Client: The target is a STAS domain-containing protein from Streptomyces: MESPRHRDQPCGQAQHTAADLEVSPLSDRPGVRAAGEVTLTTLTEWERALDQLVRRREDALYVELSAVTFIDVAGASALALAAQRLPAGQHIHLDRPPFGLRRMFEMFWPDLLTIEMVA

The starting minibinder is: SKELQGKLIELLKISRENGVEADILGEAFENPENTPEDMIAKLSKRQEAVKATVKETVSDEAIVAEANKAIDDAFNAMKEAVAQ

The predicted pose of the binder on its target:
Amino acid sequence: MESPRHRDQPCGQAQHTAADLEVSPLSDRPGVRAAGEVTLTTLTEWERALDQLVRRREDALYVELSAVTFIDVAGASALALAAQRLPAGQHIHLDRPPFGLRRMFEMFWPDLLTIEMVA
Amino acid sequence: SKELQGKLIELLKISRENGVEADILGEAFENPENTPEDMIAKLSKRQEAVKATVKETVSDEAIVAEANKAIDDAFNAMKEAVAQ
Repeated sequence: MESPRHRDQPCGQAQHTAADLEVSPLSDRPGVRAAGEVTLTTLTEWERALDQLVRRREDALYVELSAVTFIDVAGASALALAAQRLPAGQHIHLDRPPFGLRRMFEMFWPDLLTIEMVA
Repeated sequence: SKELQGKLIELLKISRENGVEADILGEAFENPENTPEDMIAKLSKRQEAVKATVKETVSDEAIVAEANKAIDDAFNAMKEAVAQ
């Protein structure tokens, strides 16, 4: 990997790589799309986005995850805790979750009723 | 289980409070081809790595001991869950 012209380019420098996360509203449904990684360095951004999401009143909320390349157990826990705040009748649908997130929810939060995995 | 979830939450709190890397589980859950034995081995490796990071980061020996207990409790519970 090469960074030939940029002194400040974060990706491609041999010694520095920062995790990054972008969360943006979906255009066609109530919810968000996340892209990048959920790690300690991006966890606060993730939690903020989830807090804003669960304040919405629509019955079905969506979190689209196809562009998430990594999510650790801290990110999974934040999502599970946010979903636990939802009242009966409101759900979060996870579209295209990474395999690790699906596996963690199956194992650690199998009874979480307010979240659905959508392939 | 609620007990496992509580142990994970306590571990994550300690991780954040002490600046321990958030990639706590490492590779155990990322590869669909990992067998339960592979996952347990990877979790055991991460368990020791997290404890080493706490020891390097935290100077108060009482806090290190508290962190080690929370780390062991959470990782042992996770390995039990994987083995089922």

Consultant: Every structure and change in binding here is predicted by computation, not measured.

Client: What does F29L, in the binder's second helix, do?

Consultant: Predicted affinity falls. F29 lies against the target's R103, M104, M107 and F108, while leucine reaches only R103 and M104. The ring probably spans more of this helical surface.

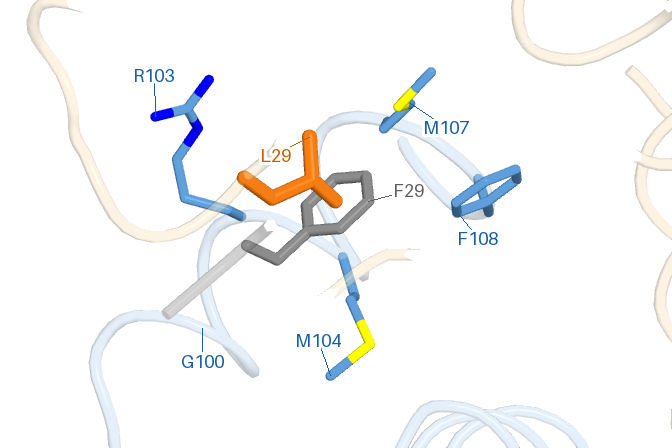
F29L beside target R103, M104, M107 and F108, with the old side chain gray, the new one orange and target residues blue. The close-ups each come from a single predicted structure, whose polar contacts are dashed; the description keeps to bonds found in a majority of the models.

Client: And L4F with R16F, both in the first helix?

Consultant: A large predicted loss, with no reliable pose. Originally, L4 touches target F108, while R16 meets target L40 and L43, hydrogen-bonds to T44 and forms a salt bridge with E47. Phenylalanine cannot make those polar bonds, though either replacement could be responsible.

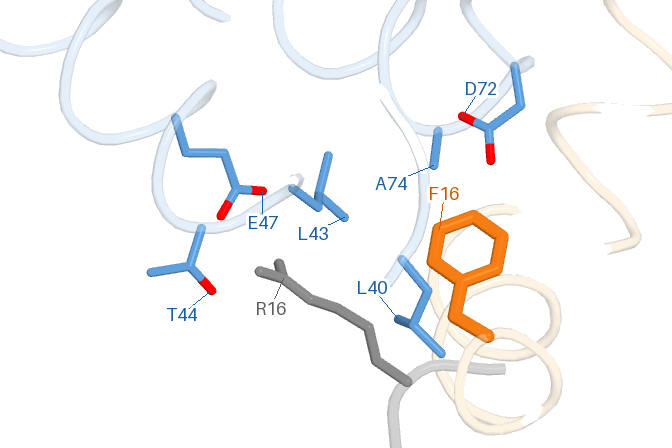
R16F laid onto the earlier pose, near target L40, L43, T44 and E47.

Client: What about L12A, in the same helix?

Consultant: It ranks far worse, and its placement is uncertain. L12 covers the target's V73 and A74, and alanine is probably too short to bury them.

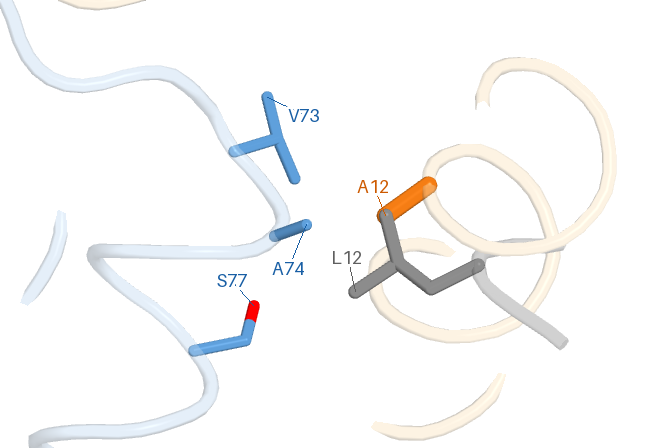
L12A near target V73, A74 and S77.

Client: Suppose the loop replacement A22F comes with F29K?

Consultant: Predicted binding is much weaker, without a dependable pose. A22 normally rests against target T39. Bulk there might clash, or lysine might suit F29's largely nonpolar patch poorly; this variant cannot separate the two.

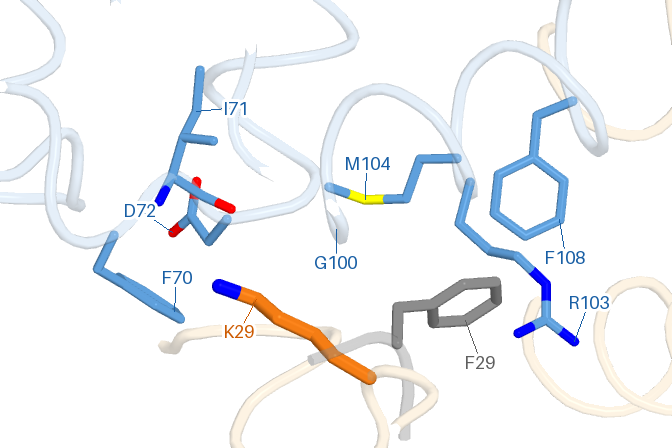
F29K laid onto the earlier pose, near target R103, M104 and F108.

Client: How does L12F fare with D23E, in the loop?

Consultant: Predicted affinity drops sharply. The starting residues meet target V73 and A74, and F70, respectively, but the new complex is too uncertain to show what becomes of those contacts.

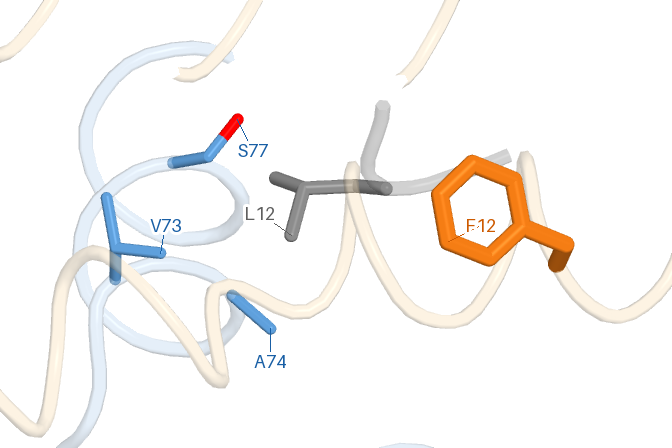
L12F laid onto the earlier pose, near target V73, A74 and S77.

Client: And two loop replacements, V20Y and A22S?

Consultant: That variant ranks far worse. Position 20 only grazes target L40 either way. S22 trades contact with target T39 for packing against L40 and hydrogen bonds to its backbone and to D72, while binder R16 loses target L43. Extra hydrogen bonds may not repay the cost of shedding water, but the contacts leave so large a loss unexplained.

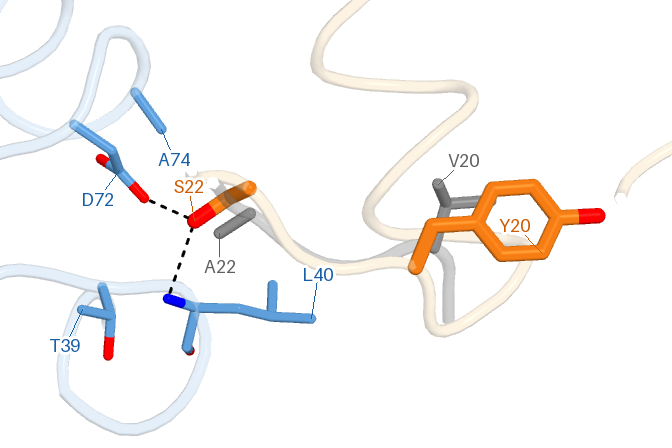
A22S and V20Y near target T39, L40 and D72.

Client: What does L8K do in the first helix?

Consultant: It is predicted to be very harmful, and no clear pose emerges. L8 nestles against the target's F108 and W109, where burying a charge is probably costly.

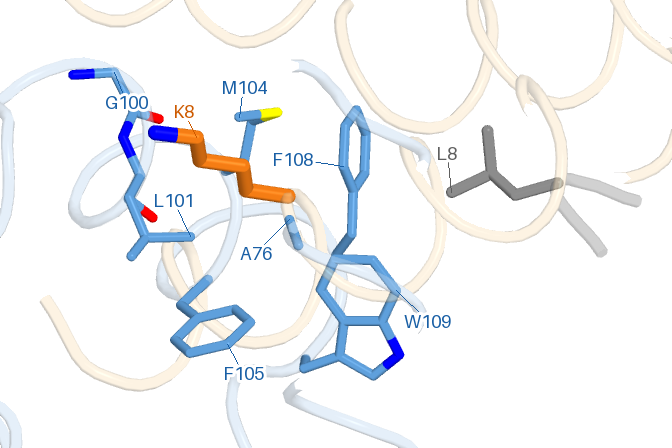
L8K laid onto the earlier pose, near target F108 and W109.

Client: What about R16N?

Consultant: A large predicted loss, again with uncertain placement. Short, neutral asparagine cannot reproduce the salt bridge to target E47, suggesting that arginine's reach, charge or both matter.

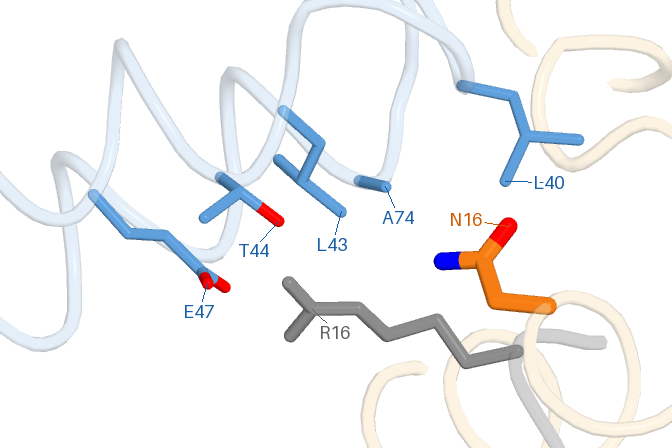
R16N near target L40, L43, T44 and E47.

Client: And L12F alone?

Consultant: Predicted binding is far weaker, so this replacement needs no help from D23E to do harm. The ring still touches target V73 and A74, so the contacts give no explanation. Since alanine also fares badly, the site may need leucine's intermediate size.

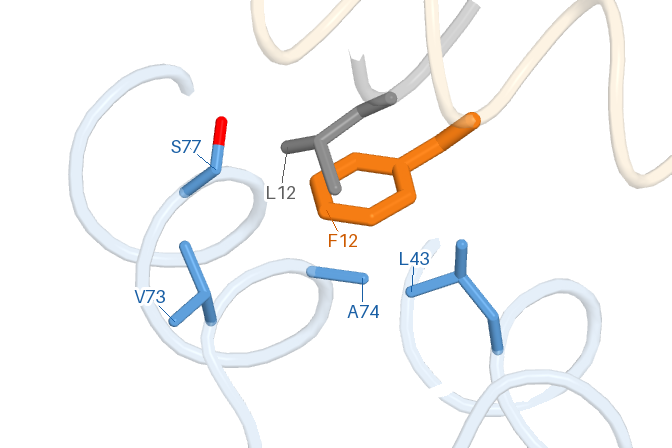
L12F near target L43, V73 and A74.

Client: How about Q5M with L8F, along the first helix?

Consultant: Predicted affinity falls. M5 keeps contact with target W109 but loses glutamine's hydrogen bond to the F108 backbone. F8 leaves both target rings for V73. The pose shifts, taking binder D23 off target F70 and close to the similarly charged D72. Neither replacement can be blamed alone.

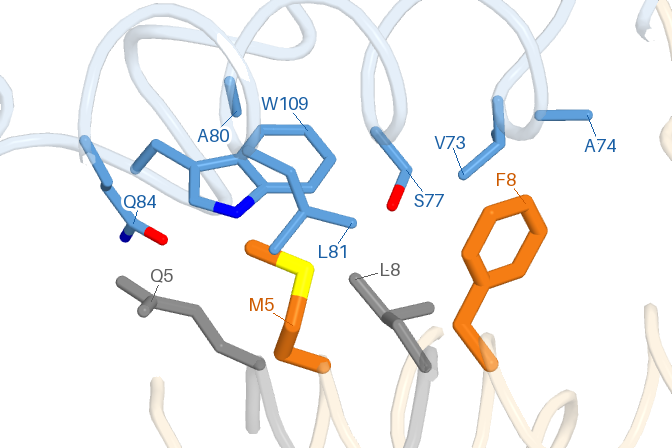
Q5M and L8F near target V73, L81 and W109.

Client: What happens with P32W, in the loop after the second helix?

Consultant: It ranks worse. Tryptophan retains proline's contact with target F99 and adds R103, while binder M39 loses R103 and binder L25 gains target F108. The big ring may be competing with M39.

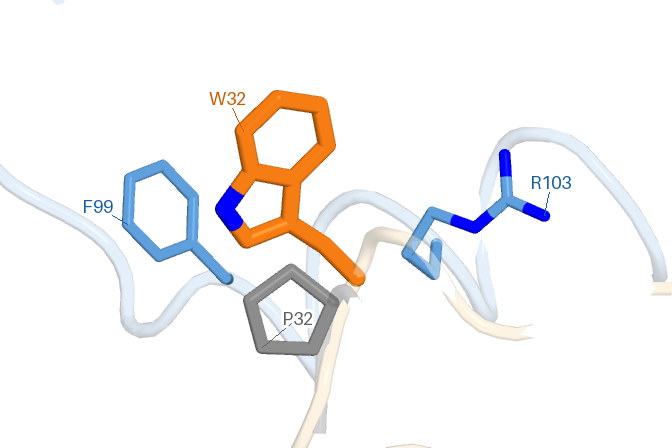
P32W near target F99 and R103.

Client: And P32F?

Consultant: It is predicted to be harmless, with no real gain, so the starting design remains the incumbent. Phenylalanine keeps target F99 without displacing binder M39. Elsewhere, changes may cancel: binder A81 gains target F108, for instance, as binder L8 loses it.

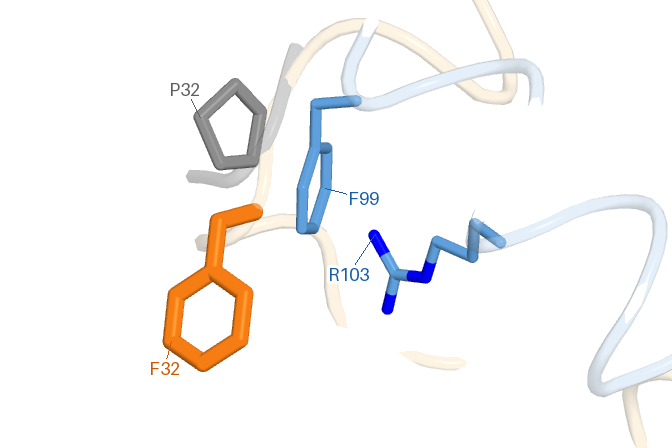
P32F near target F99 and R103.

Client: What about K13R in the first helix with E30M in the second?

Consultant: A predicted gain, making this the incumbent. Position 13 has no lasting target contact either way. E30 only brushes target F99 and G100, whereas M30 settles against F70 and G100. Binder I24 also gains target L40 and a backbone hydrogen bond to D72, although binder D23 nears that negative charge. Methionine against an aromatic ring is a plausible cause, but it is not isolated.

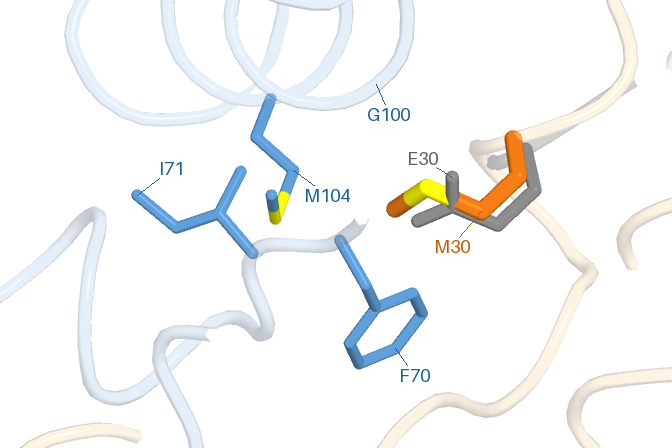
E30M near target F70 and G100.

Client: On that incumbent, what does the loop replacement L25G do?

Consultant: Predicted affinity rises, and G25 is carried forward. L25 touches target V73 and makes a backbone hydrogen bond to D72; glycine hardly meets either. However, binder L12 gains target L40 and L43, and binder Q5 exchanges its bond to target F108 for packing against L81. A more flexible loop may let the first helix settle better.

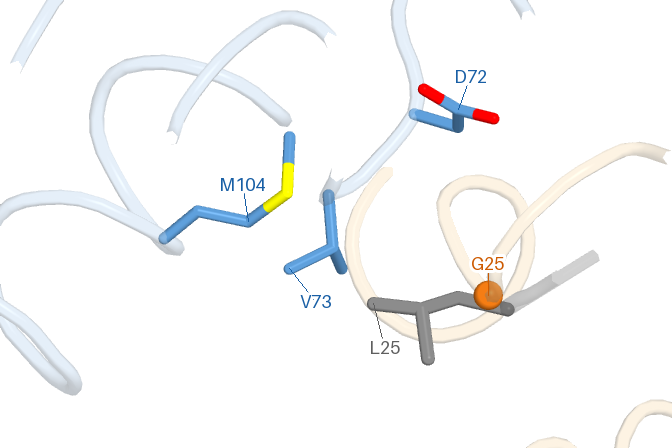
L25G near target D72, V73 and M104.

Client: How does L8Y compare?

Consultant: Predicted binding is weaker. Tyrosine touches target V73 and W109, as leucine now does, but binder L12 and I24 lose target L40, and I24 loses its bond to target D72. The larger ring may nudge the binder out of position.

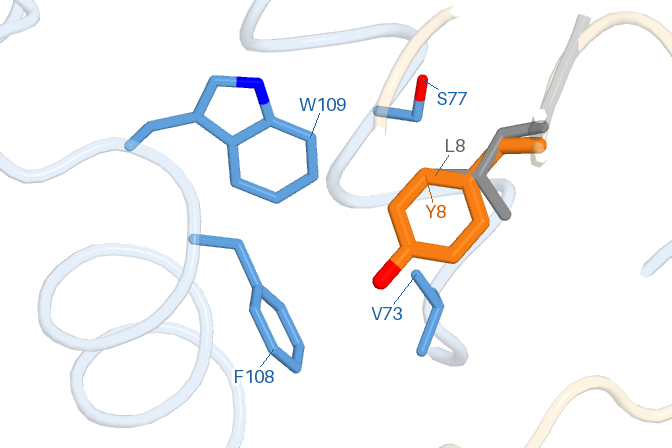
L8Y near target V73, F108 and W109.

Client: And F29Y?

Consultant: It is predicted to be harmful. Both rings meet target V73, G100, R103, M104, M107 and F108. Yet binder L12 loses target L40 and L43, and binder Q5 returns from target L81 to the F108 backbone. Accommodating the hydroxyl may disturb the first helix's fit.

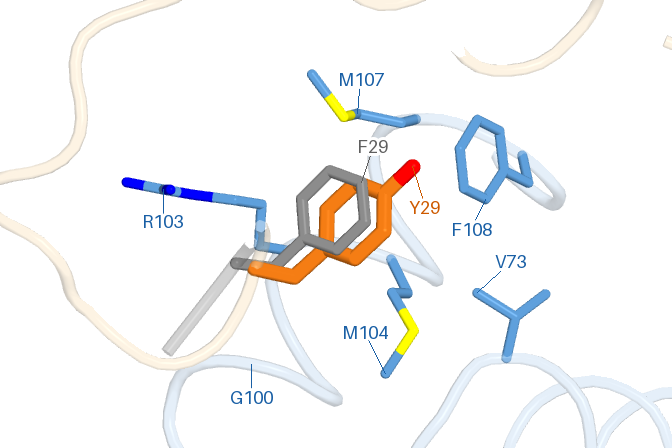
F29Y near target R103, M104, M107 and F108, with the old binder laid onto the new pose.

Client: What does D23E do by itself?

Consultant: It ranks better and joins the incumbent. Glutamate keeps target F70 and adds packing against D72, while binder F29 loses target V73. The like charges remain close, so the benefit may come from longer reach.

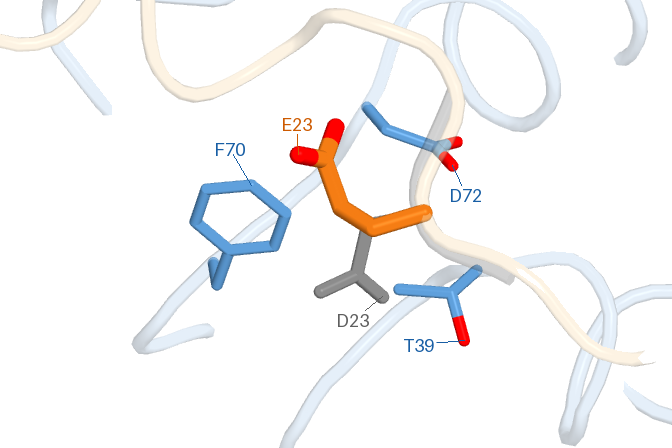
D23E near target T39, F70 and D72.

Client: And L4V with L12I?

Consultant: Predicted affinity is essentially unchanged, so the incumbent stays. V4 still touches target F108, while I12 keeps target A74 but loses L40 and L43. Among other shifts, binder Q5 regains its bond to target F108 and binder F29 regains target V73, perhaps compensating.

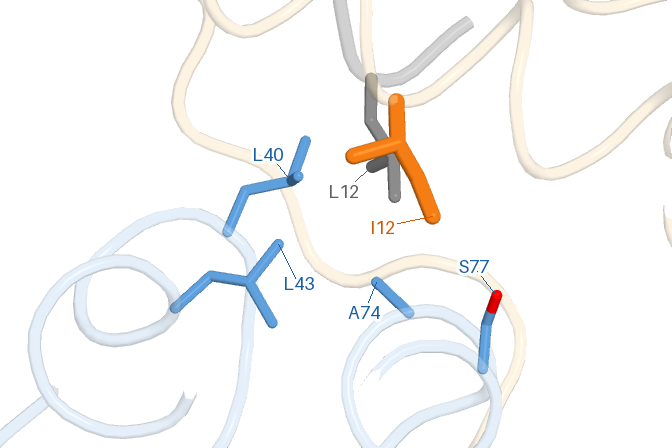
L12I near target L40, L43 and A74.

Client: Which design is best overall?

Consultant: The one carrying K13R, D23E, L25G and E30M, with far stronger predicted binding than the start: SKELQGKLIELLRISRENGVEAEIGGEAFMNPENTPEDMIAKLSKRQEAVKATVKETVSDEAIVAEANKAIDDAFNAMKEAVAQ

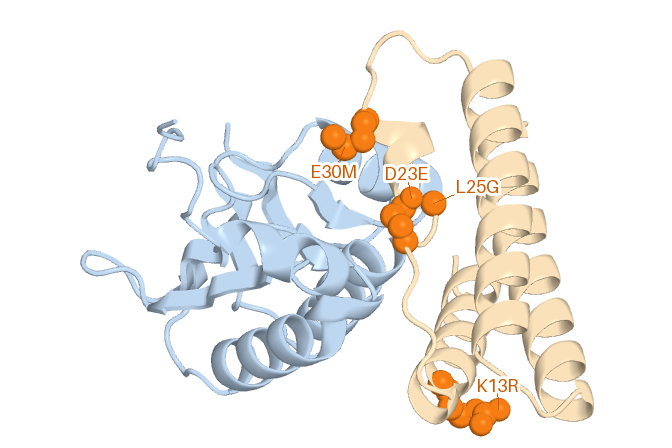
The final complex, with the target pale blue, the binder pale orange and side chains differing from the start as orange spheres.

Client: So what does this target want from a binder?

Consultant: The predictions favor medium-sized aliphatic side chains along the binder's first helix: L4 against target F108, L8 against V73 and W109, and L12 against L40, L43 and A74. Valine at 4 and isoleucine at 12 are tolerated together. They also favor a long, positive R16 for target E47, and a plain phenyl ring at 29 for the patch around target M104 and F108.

In the binder's loop, they prefer glutamate at 23 and glycine at 25, with I24's backbone bonding to target D72 and V73. Methionine at 30, beside target F70, is favored in combination with R13. They argue against lysine or tyrosine at 8, alanine or phenylalanine at 12, asparagine at 16, leucine or tyrosine at 29, and tryptophan at 32.